The target is the LPS export ABC transporter periplasmic protein LptC, from a candidate division WOR-3 bacterium.

Here is its sequence: MRAGRRIANCIIGVLSSAFLACSDKPVCGPNPVLPNQEVDAFTLHESSSGKRLYTLEAQRAYVYDPAQRVDVTGLRVLFYDEVGGVNSTLVADEGSIHSKNEDLVARGQVVVRTSDSTVLRTDSLAWSNQRRLVRTDADLVIETPRGRIEGKGLTADAGLTKIDILSPVQGTSDYDFETGK

And here is our starting minibinder, 74 residues long: MEIKVFYRDEDGNIVELPEEDWEIDENGDFIPPPNVEPVKLSDLPDTEDATLILPARINGRTRYIEVKRLRRLQ

Predicted structure:
Amino acid sequence: MRAGRRIANCIIGVLSSAFLACSDKPVCGPNPVLPNQEVDAFTLHESSSGKRLYTLEAQRAYVYDPAQRVDVTGLRVLFYDEVGGVNSTLVADEGSIHSKNEDLVARGQVVVRTSDSTVLRTDSLAWSNQRRLVRTDADLVIETPRGRIEGKGLTADAGLTKIDILSPVQGTSDYDFETGK
Amino acid sequence: MEIKVFYRDEDGNIVELPEEDWEIDENGDFIPPPNVEPVKLSDLPDTEDATLILPARINGRTRYIEVKRLRRLQ
Repeated sequence: MRAGRRIANCIIGVLSSAFLACSDKPVCGPNPVLPNQEVDAFTLHESSSGKRLYTLEAQRAYVYDPAQRVDVTGLRVLFYDEVGGVNSTLVADEGSIHSKNEDLVARGQVVVRTSDSTVLRTDSLAWSNQRRLVRTDADLVIETPRGRIEGKGLTADAGLTKIDILSPVQGTSDYDFETGK
Repeated sequence: MEIKVFYRDEDGNIVELPEEDWEIDENGDFIPPPNVEPVKLSDLPDTEDATLILPARINGRTRYIEVKRLRRLQ
């Protein structure tokens, strides 16, 4: 009795056929995963105990409710200090936000600028909201008025006041860096 | 241009916060009402002509989401 439709049998997982999919099961495959919603000018503000923590802005966002994920383009994040001033700003071409814990992965021409003119550039940077730390395994460059350092792999606070570069490659600086090897 | 604020009350109902009850802090940031849960964007109808603000305040942590156009895709 499964004849007809299953038909597909197959492979369907793949097949069913006119839509596309993907396995030897009913599938065809499921449709490609699509977002539930699209929004323009997405902004997320968060504070704790009356103190601002961050403001995240994006030009466009795509919401994936089952996955508890928001993917964004045109990303900008303001991180605040204890007195409400902007401690640093992150910009990136795109990002992914985990809705439950507000962890962020920023990707594409990531730049972090601090209020004391430190600039971090990398291709990818993860923010752990629980730990209040940024991290990357990618190549990076840090520039300050006093010097420039290149490396691979980093952990730091959002203000870039304590920076741990895992594999420094080249640099001139009077920073007090720790090489985490 | 119209601004609408929605929250989820303790019974789970989606409720609009009237403008007379809005609070803004000295930084210009929206202050969510106490003990409100966020409205999921998926629970809202499409909008083209309004800015939606979705506050939440739970366990001393507050946040709000602001979006300008919301369109359901599936």

Every structure and binding outcome I describe comes from computation rather than measurement.

We begin on a strand, with R61->Q in the binder, which is predicted to weaken binding greatly. The arginine lies against the target's E46 and forms a salt bridge with it. With glutamine, the binder can no longer be placed reliably on the target. Losing the charge is an obvious suspect, but one substitution cannot establish the cause. We keep the starting design.

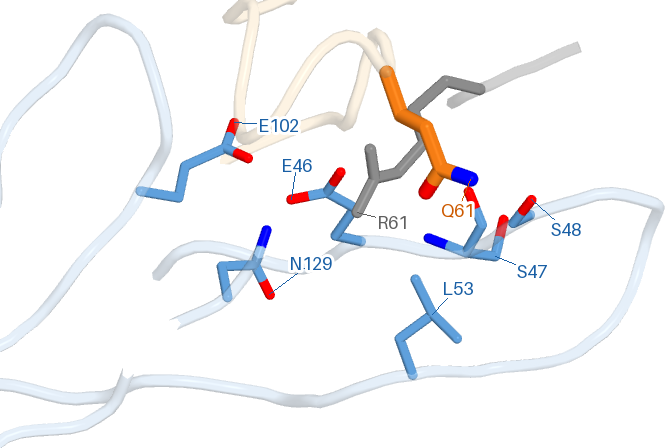
R61->Q is laid onto the earlier pose, with the old side chain gray, the new one orange, and target residues, including E46, S47 and S48, blue. The close-ups each come from a single predicted structure, whose polar contacts are dashed; the description keeps to bonds found in a majority of the models.

Consider G60->D, which improves predicted binding. This loop glycine makes a backbone hydrogen bond with the target's S49. Aspartate keeps that bond and adds a side chain that rests against S49, which probably accounts for the gain. This design becomes the running best.

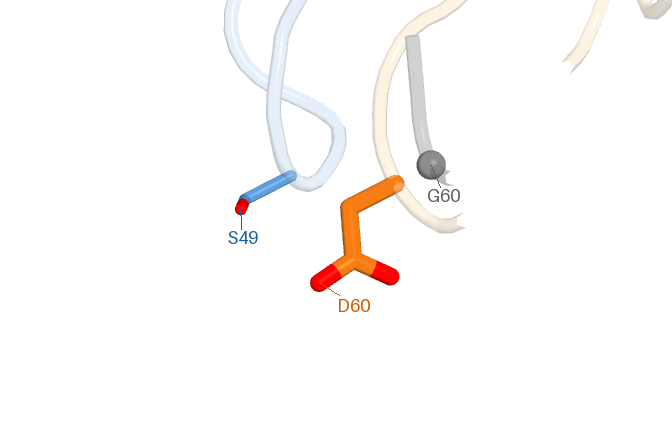
G60->D is shown beside the target's S49.

The L70->A variant is about level with the running best in predicted binding. The loop leucine leans on the target's Q37, whereas alanine only grazes Q37, E38 and V39. Meanwhile, the binder's L41 picks up contact with the target's F42 and V63, which may compensate. We keep leucine.

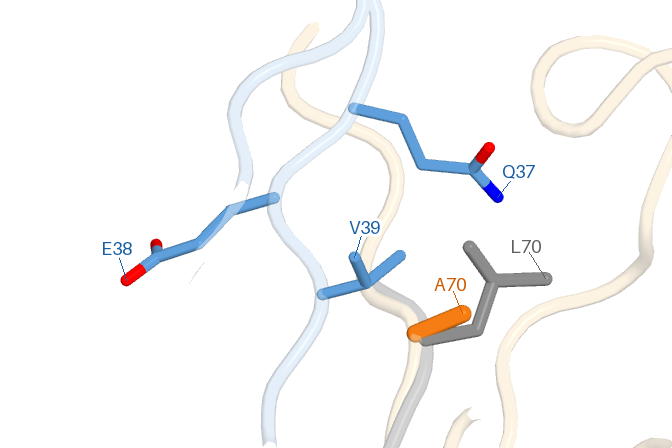
L70->A is shown with the target's Q37, E38 and V39.

The way I read the prediction, L73->T is a large loss for binding. Near the end of the binder's tail, leucine lies along the target's P35, N36, Q37 and E38, and its backbone hydrogen-bonds to that of N36. With threonine, no dependable bound arrangement emerges. I suspect a short, polar side chain cannot cover that stretch, and leucine stays.

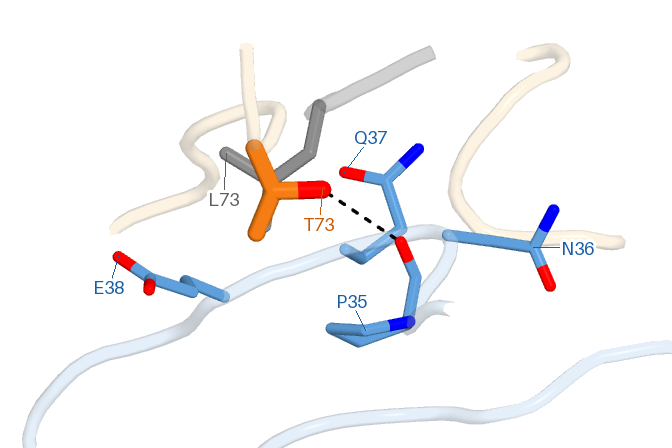
L73->T is shown with the target's P35 through E38.

In an earlier loop, N27->S in the binder is predicted to leave binding much as it is. In the running best, asparagine only brushes the target's R52, and serine does the same, so there seems little to gain or lose. The change is not kept.

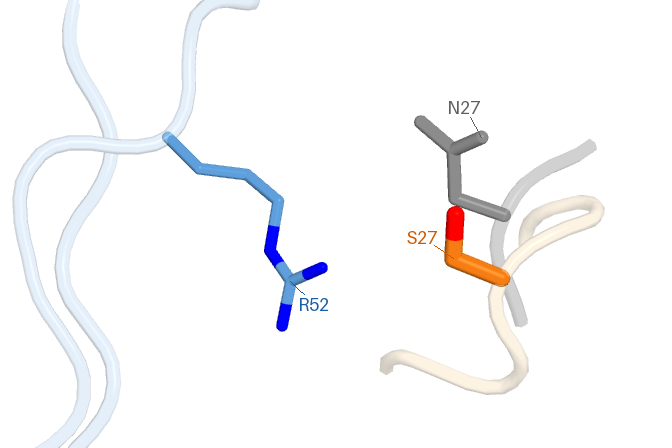
N27->S is shown near the target's R52.

Consider D60->S, which leaves modelled binding about the same. Serine keeps both the backbone bond and the packing with the target's S49, and the binder's Q74 gains a backbone bond to the target's N36. This suggests that position 60 benefits from having a side chain and does not need a negative charge. We continue with aspartate.

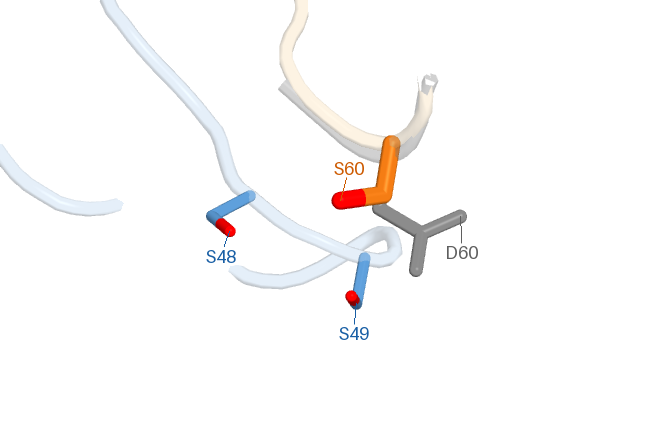
D60->S is shown with the target's S48 and S49.

The L70->H variant is predicted to be a much weaker binder than the running best. Leucine rests against the target's Q37, but with histidine the whole placement becomes uncertain. Since alanine is tolerated, the likelier problem is fitting a bulky, polar ring here, rather than losing leucine's contact. We set it aside.

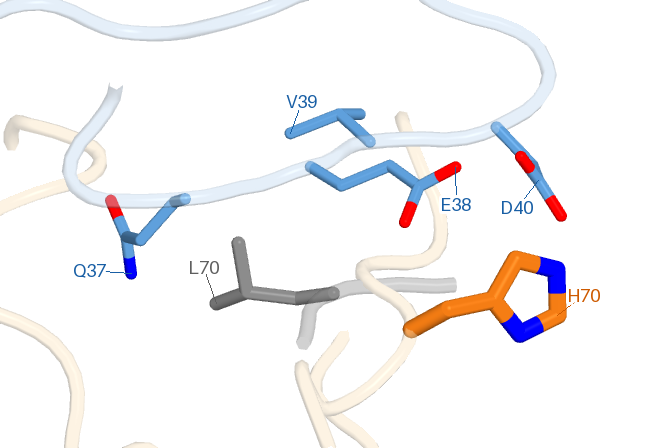
L70->H is laid onto the earlier pose, beside the target's Q37 through D40.

As I see it, R61->L is a non-event for predicted binding. Leucine gives up the salt bridge to the target's E46 and only skims E46, S47, S48 and L53. So the bridge looks dispensable, and its loss alone cannot explain the glutamine result. The contacts leave that difference unexplained. Arginine stays.

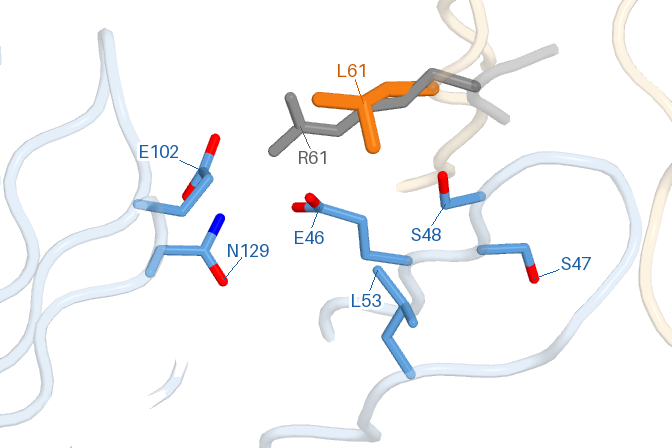
R61->L is shown with target residues including E46, S47, S48 and L53.

Further along that strand, E66->R in the binder sharply weakens predicted binding. Both residues make the same backbone bond with the target's T43. Elsewhere, the binder's D60 loses its packing against the target's S49, and the binder's K68 shifts from the target's A41 to D40. That may reflect a strand that sits less well, and we stay with the running best.

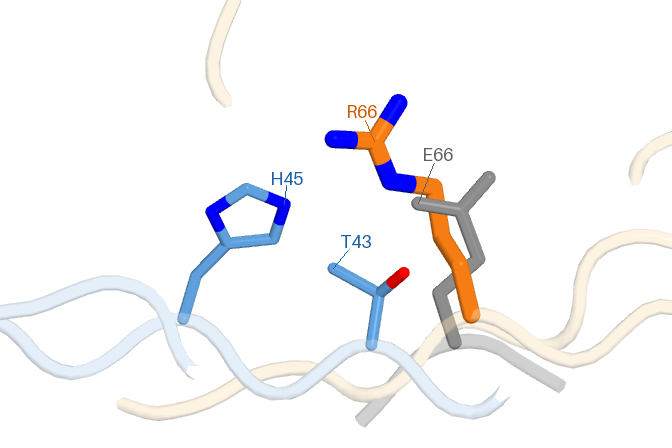
E66->R is shown with the target's T43 and H45.

Consider T62->S, which greatly improves predicted binding. Threonine and serine both pair this strand's backbone with the target's S47, and they differ by just a methyl group. Removing it might let the strand settle more comfortably, though the contacts show no reason for so large a gain. The running best now carries G60->D/T62->S.

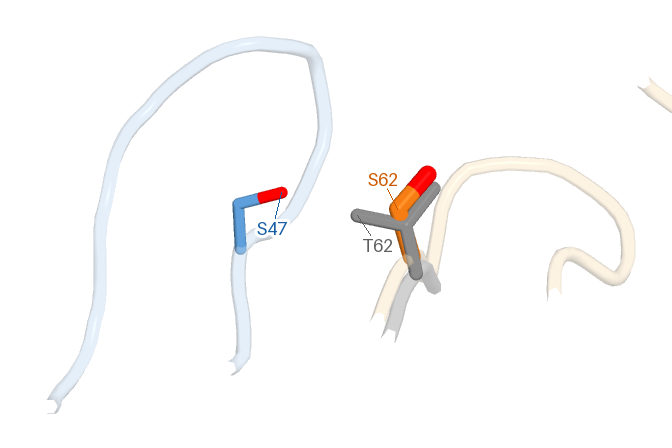
T62->S is shown beside the target's S47.

The R69->L variant is computed to bind far more weakly than the running best. Just past the strand, leucine preserves the backbone bond and the packing with the target's D40, but it cannot form arginine's salt bridge. The binder's L70 also loses touch with the target's V39, while the binder's R61 and R63 gain contact with the target's L53 and L44, respectively. The missing charge pair is the likeliest cause, and we keep arginine.

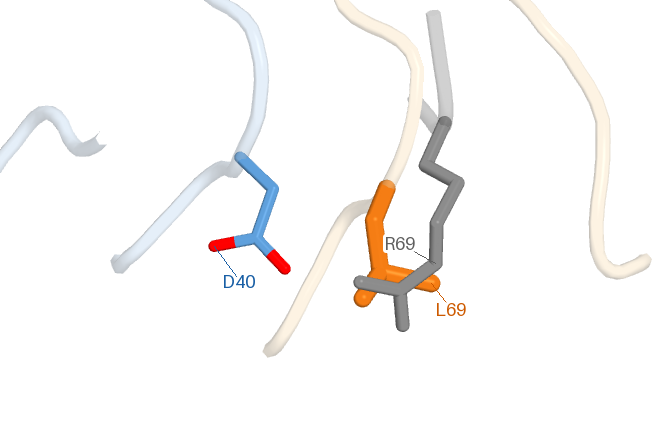
R69->L is shown beside the target's D40.

To my eye, E66->D is a heavy loss for predicted binding. Aspartate retains the charge and the backbone bond with the target's T43. The binder's R63 gains contact with the target's L44, and its L70 loses contact with the target's V39. Aspartate is shorter and generally less at home in a strand, which may be the trouble. We do not carry it forward.

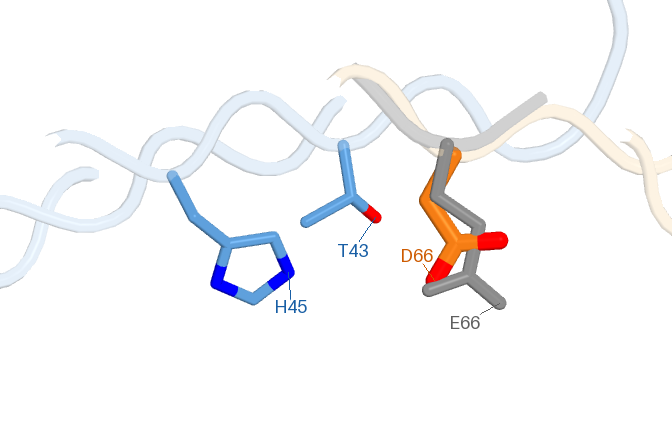
E66->D is shown with the target's T43 and H45.

Back in the tail, L73->Q in the binder is expected to weaken binding. Glutamine makes only glancing contact with the target's P35 and E38, giving up leucine's broad packing and the backbone bond to N36. The binder also loses the bond from its S42 to the target's Q37, and the salt bridge from its R69 to the target's D40. Together with the threonine result, this suggests that a hydrophobic side chain anchors the tail. Leucine remains.

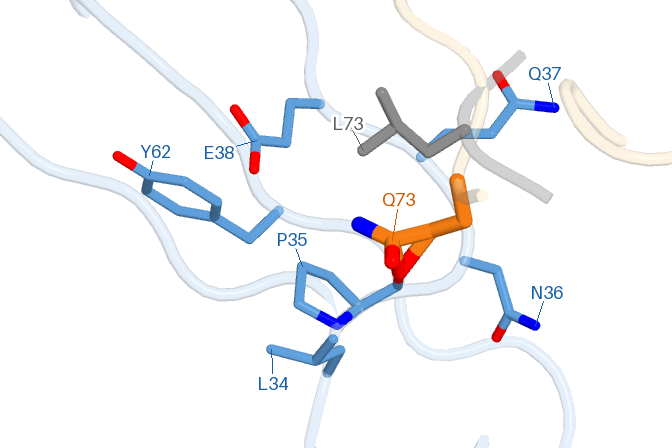
L73->Q is shown with the target's L34 through E38 and Y62.

Consider E66->R again, now alongside S62, where it improves predicted binding. Glutamate offers only the backbone bond to the target's T43. This time arginine keeps that bond, lies against T43 and adds a hydrogen bond to it, which plausibly explains the gain. The two arginine designs differ only by T62->S, so the effect at 66 appears to depend on position 62. This is our new running best.

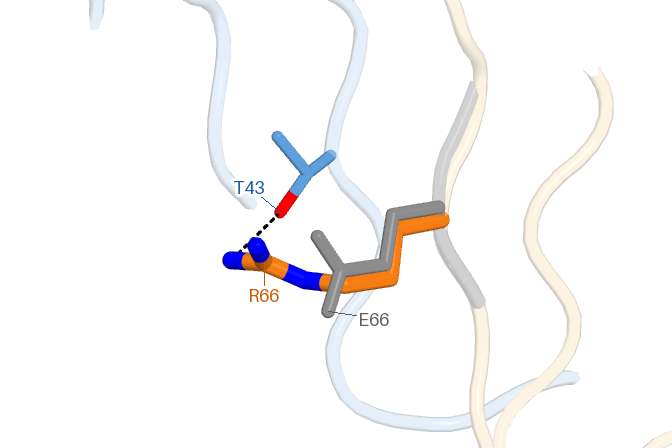
E66->R is shown beside the target's T43.

The R71->E variant is a far weaker binder than the running best in the prediction. This tail arginine makes a backbone bond and a salt bridge with the target's E38, although it also sits near the target's positively charged R60. With glutamate, no convincing complex is found. Repulsion from E38 probably outweighs any attraction to R60, and we keep arginine.

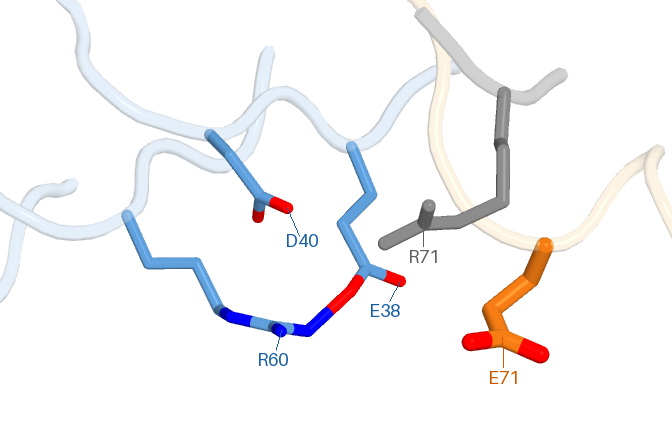
R71->E is laid onto the earlier pose, with the target's E38, D40 and R60.

The way I see it, A50->S makes little difference to modelled binding. It sits on another binder strand, where neither alanine nor serine has lasting contact with the target, so the new hydroxyl seems to have no partner there. We keep alanine.

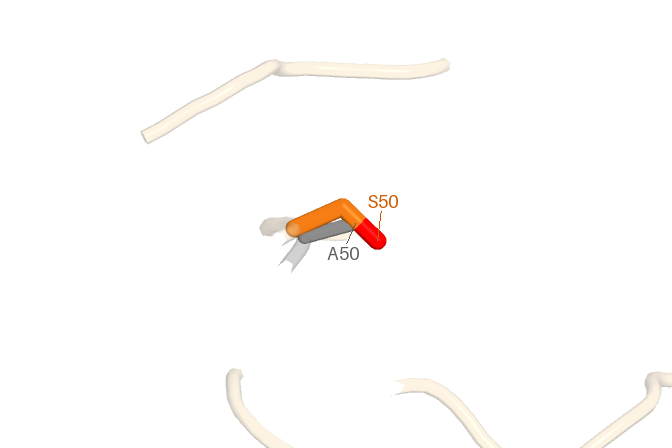
A50->S is shown with no target residue close enough to draw.

Next door, T51->I in the binder leaves predicted binding roughly as is. Neither side chain steadily engages the target. Elsewhere, the binder's L41, K68 and Q74 lose interactions with the target's Q37, A41 and N36, respectively, apparently at little cost. The running best stands.

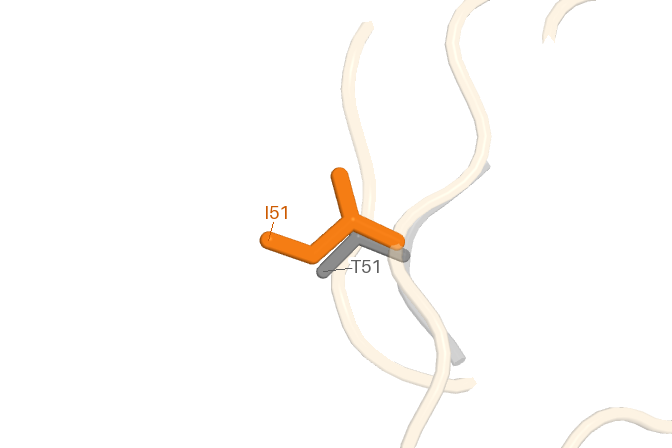
T51->I is shown with no target residue within drawing range.

Consider N59->G, which is predicted to leave binding largely alone. This loop position has no consistent target contact with either residue. The binder's Q74 gains contact with the target's N31, without evident benefit, and we keep asparagine.

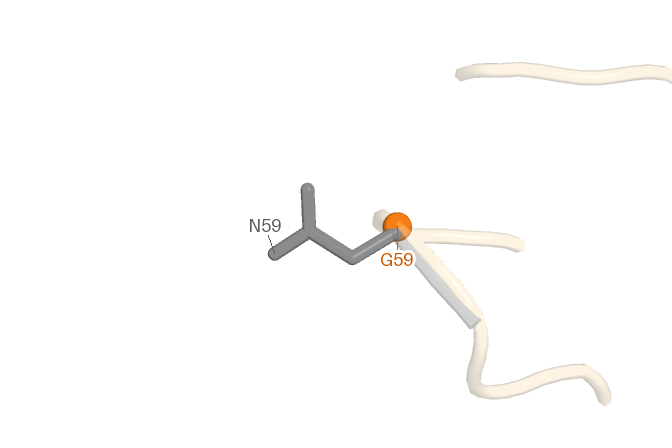
N59->G is shown with no target residue near enough to include.

The best design overall carries G60->D/T62->S/E66->R and is predicted to bind far better than the start, with a confidently modelled interface.

Here is its sequence: MEIKVFYRDEDGNIVELPEEDWEIDENGDFIPPPNVEPVKLSDLPDTEDATLILPARINDRSRYIRVKRLRRLQ

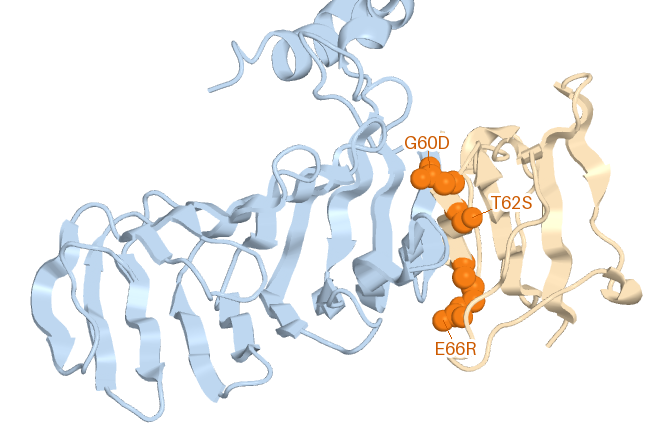
The whole final complex has the target in pale blue, the binder in pale orange, and the side chains of G60->D/T62->S/E66->R as orange spheres.

So what does this target want? The predictions favor a binder that pairs backbone to backbone along its strand, with binder positions 60, 62, 64, 66 and 68 meeting the target's S49, S47, H45, T43 and D40. They prefer aspartate or serine over glycine at 60, serine at 62, and arginine at 66 once that serine is present. The binder's I65 and V67 cover the target's hydrophobic F42 and V39, and its Y64 rests on the target's H45, though none of these designs tests them.

In the binder's tail, the predictions favor arginines at 69 and 71, facing the target's acidic D40 and E38, and leucine at 73 across the target's P35 to E38. Binder position 70 accepts leucine or alanine, and 61 accepts arginine or leucine. The predictions argue against glutamine at 61, aspartate at 66, histidine at 70, polar replacements at 73, and giving up the positive charge at 69 or 71. They show little return from changes at positions that scarcely reach the target.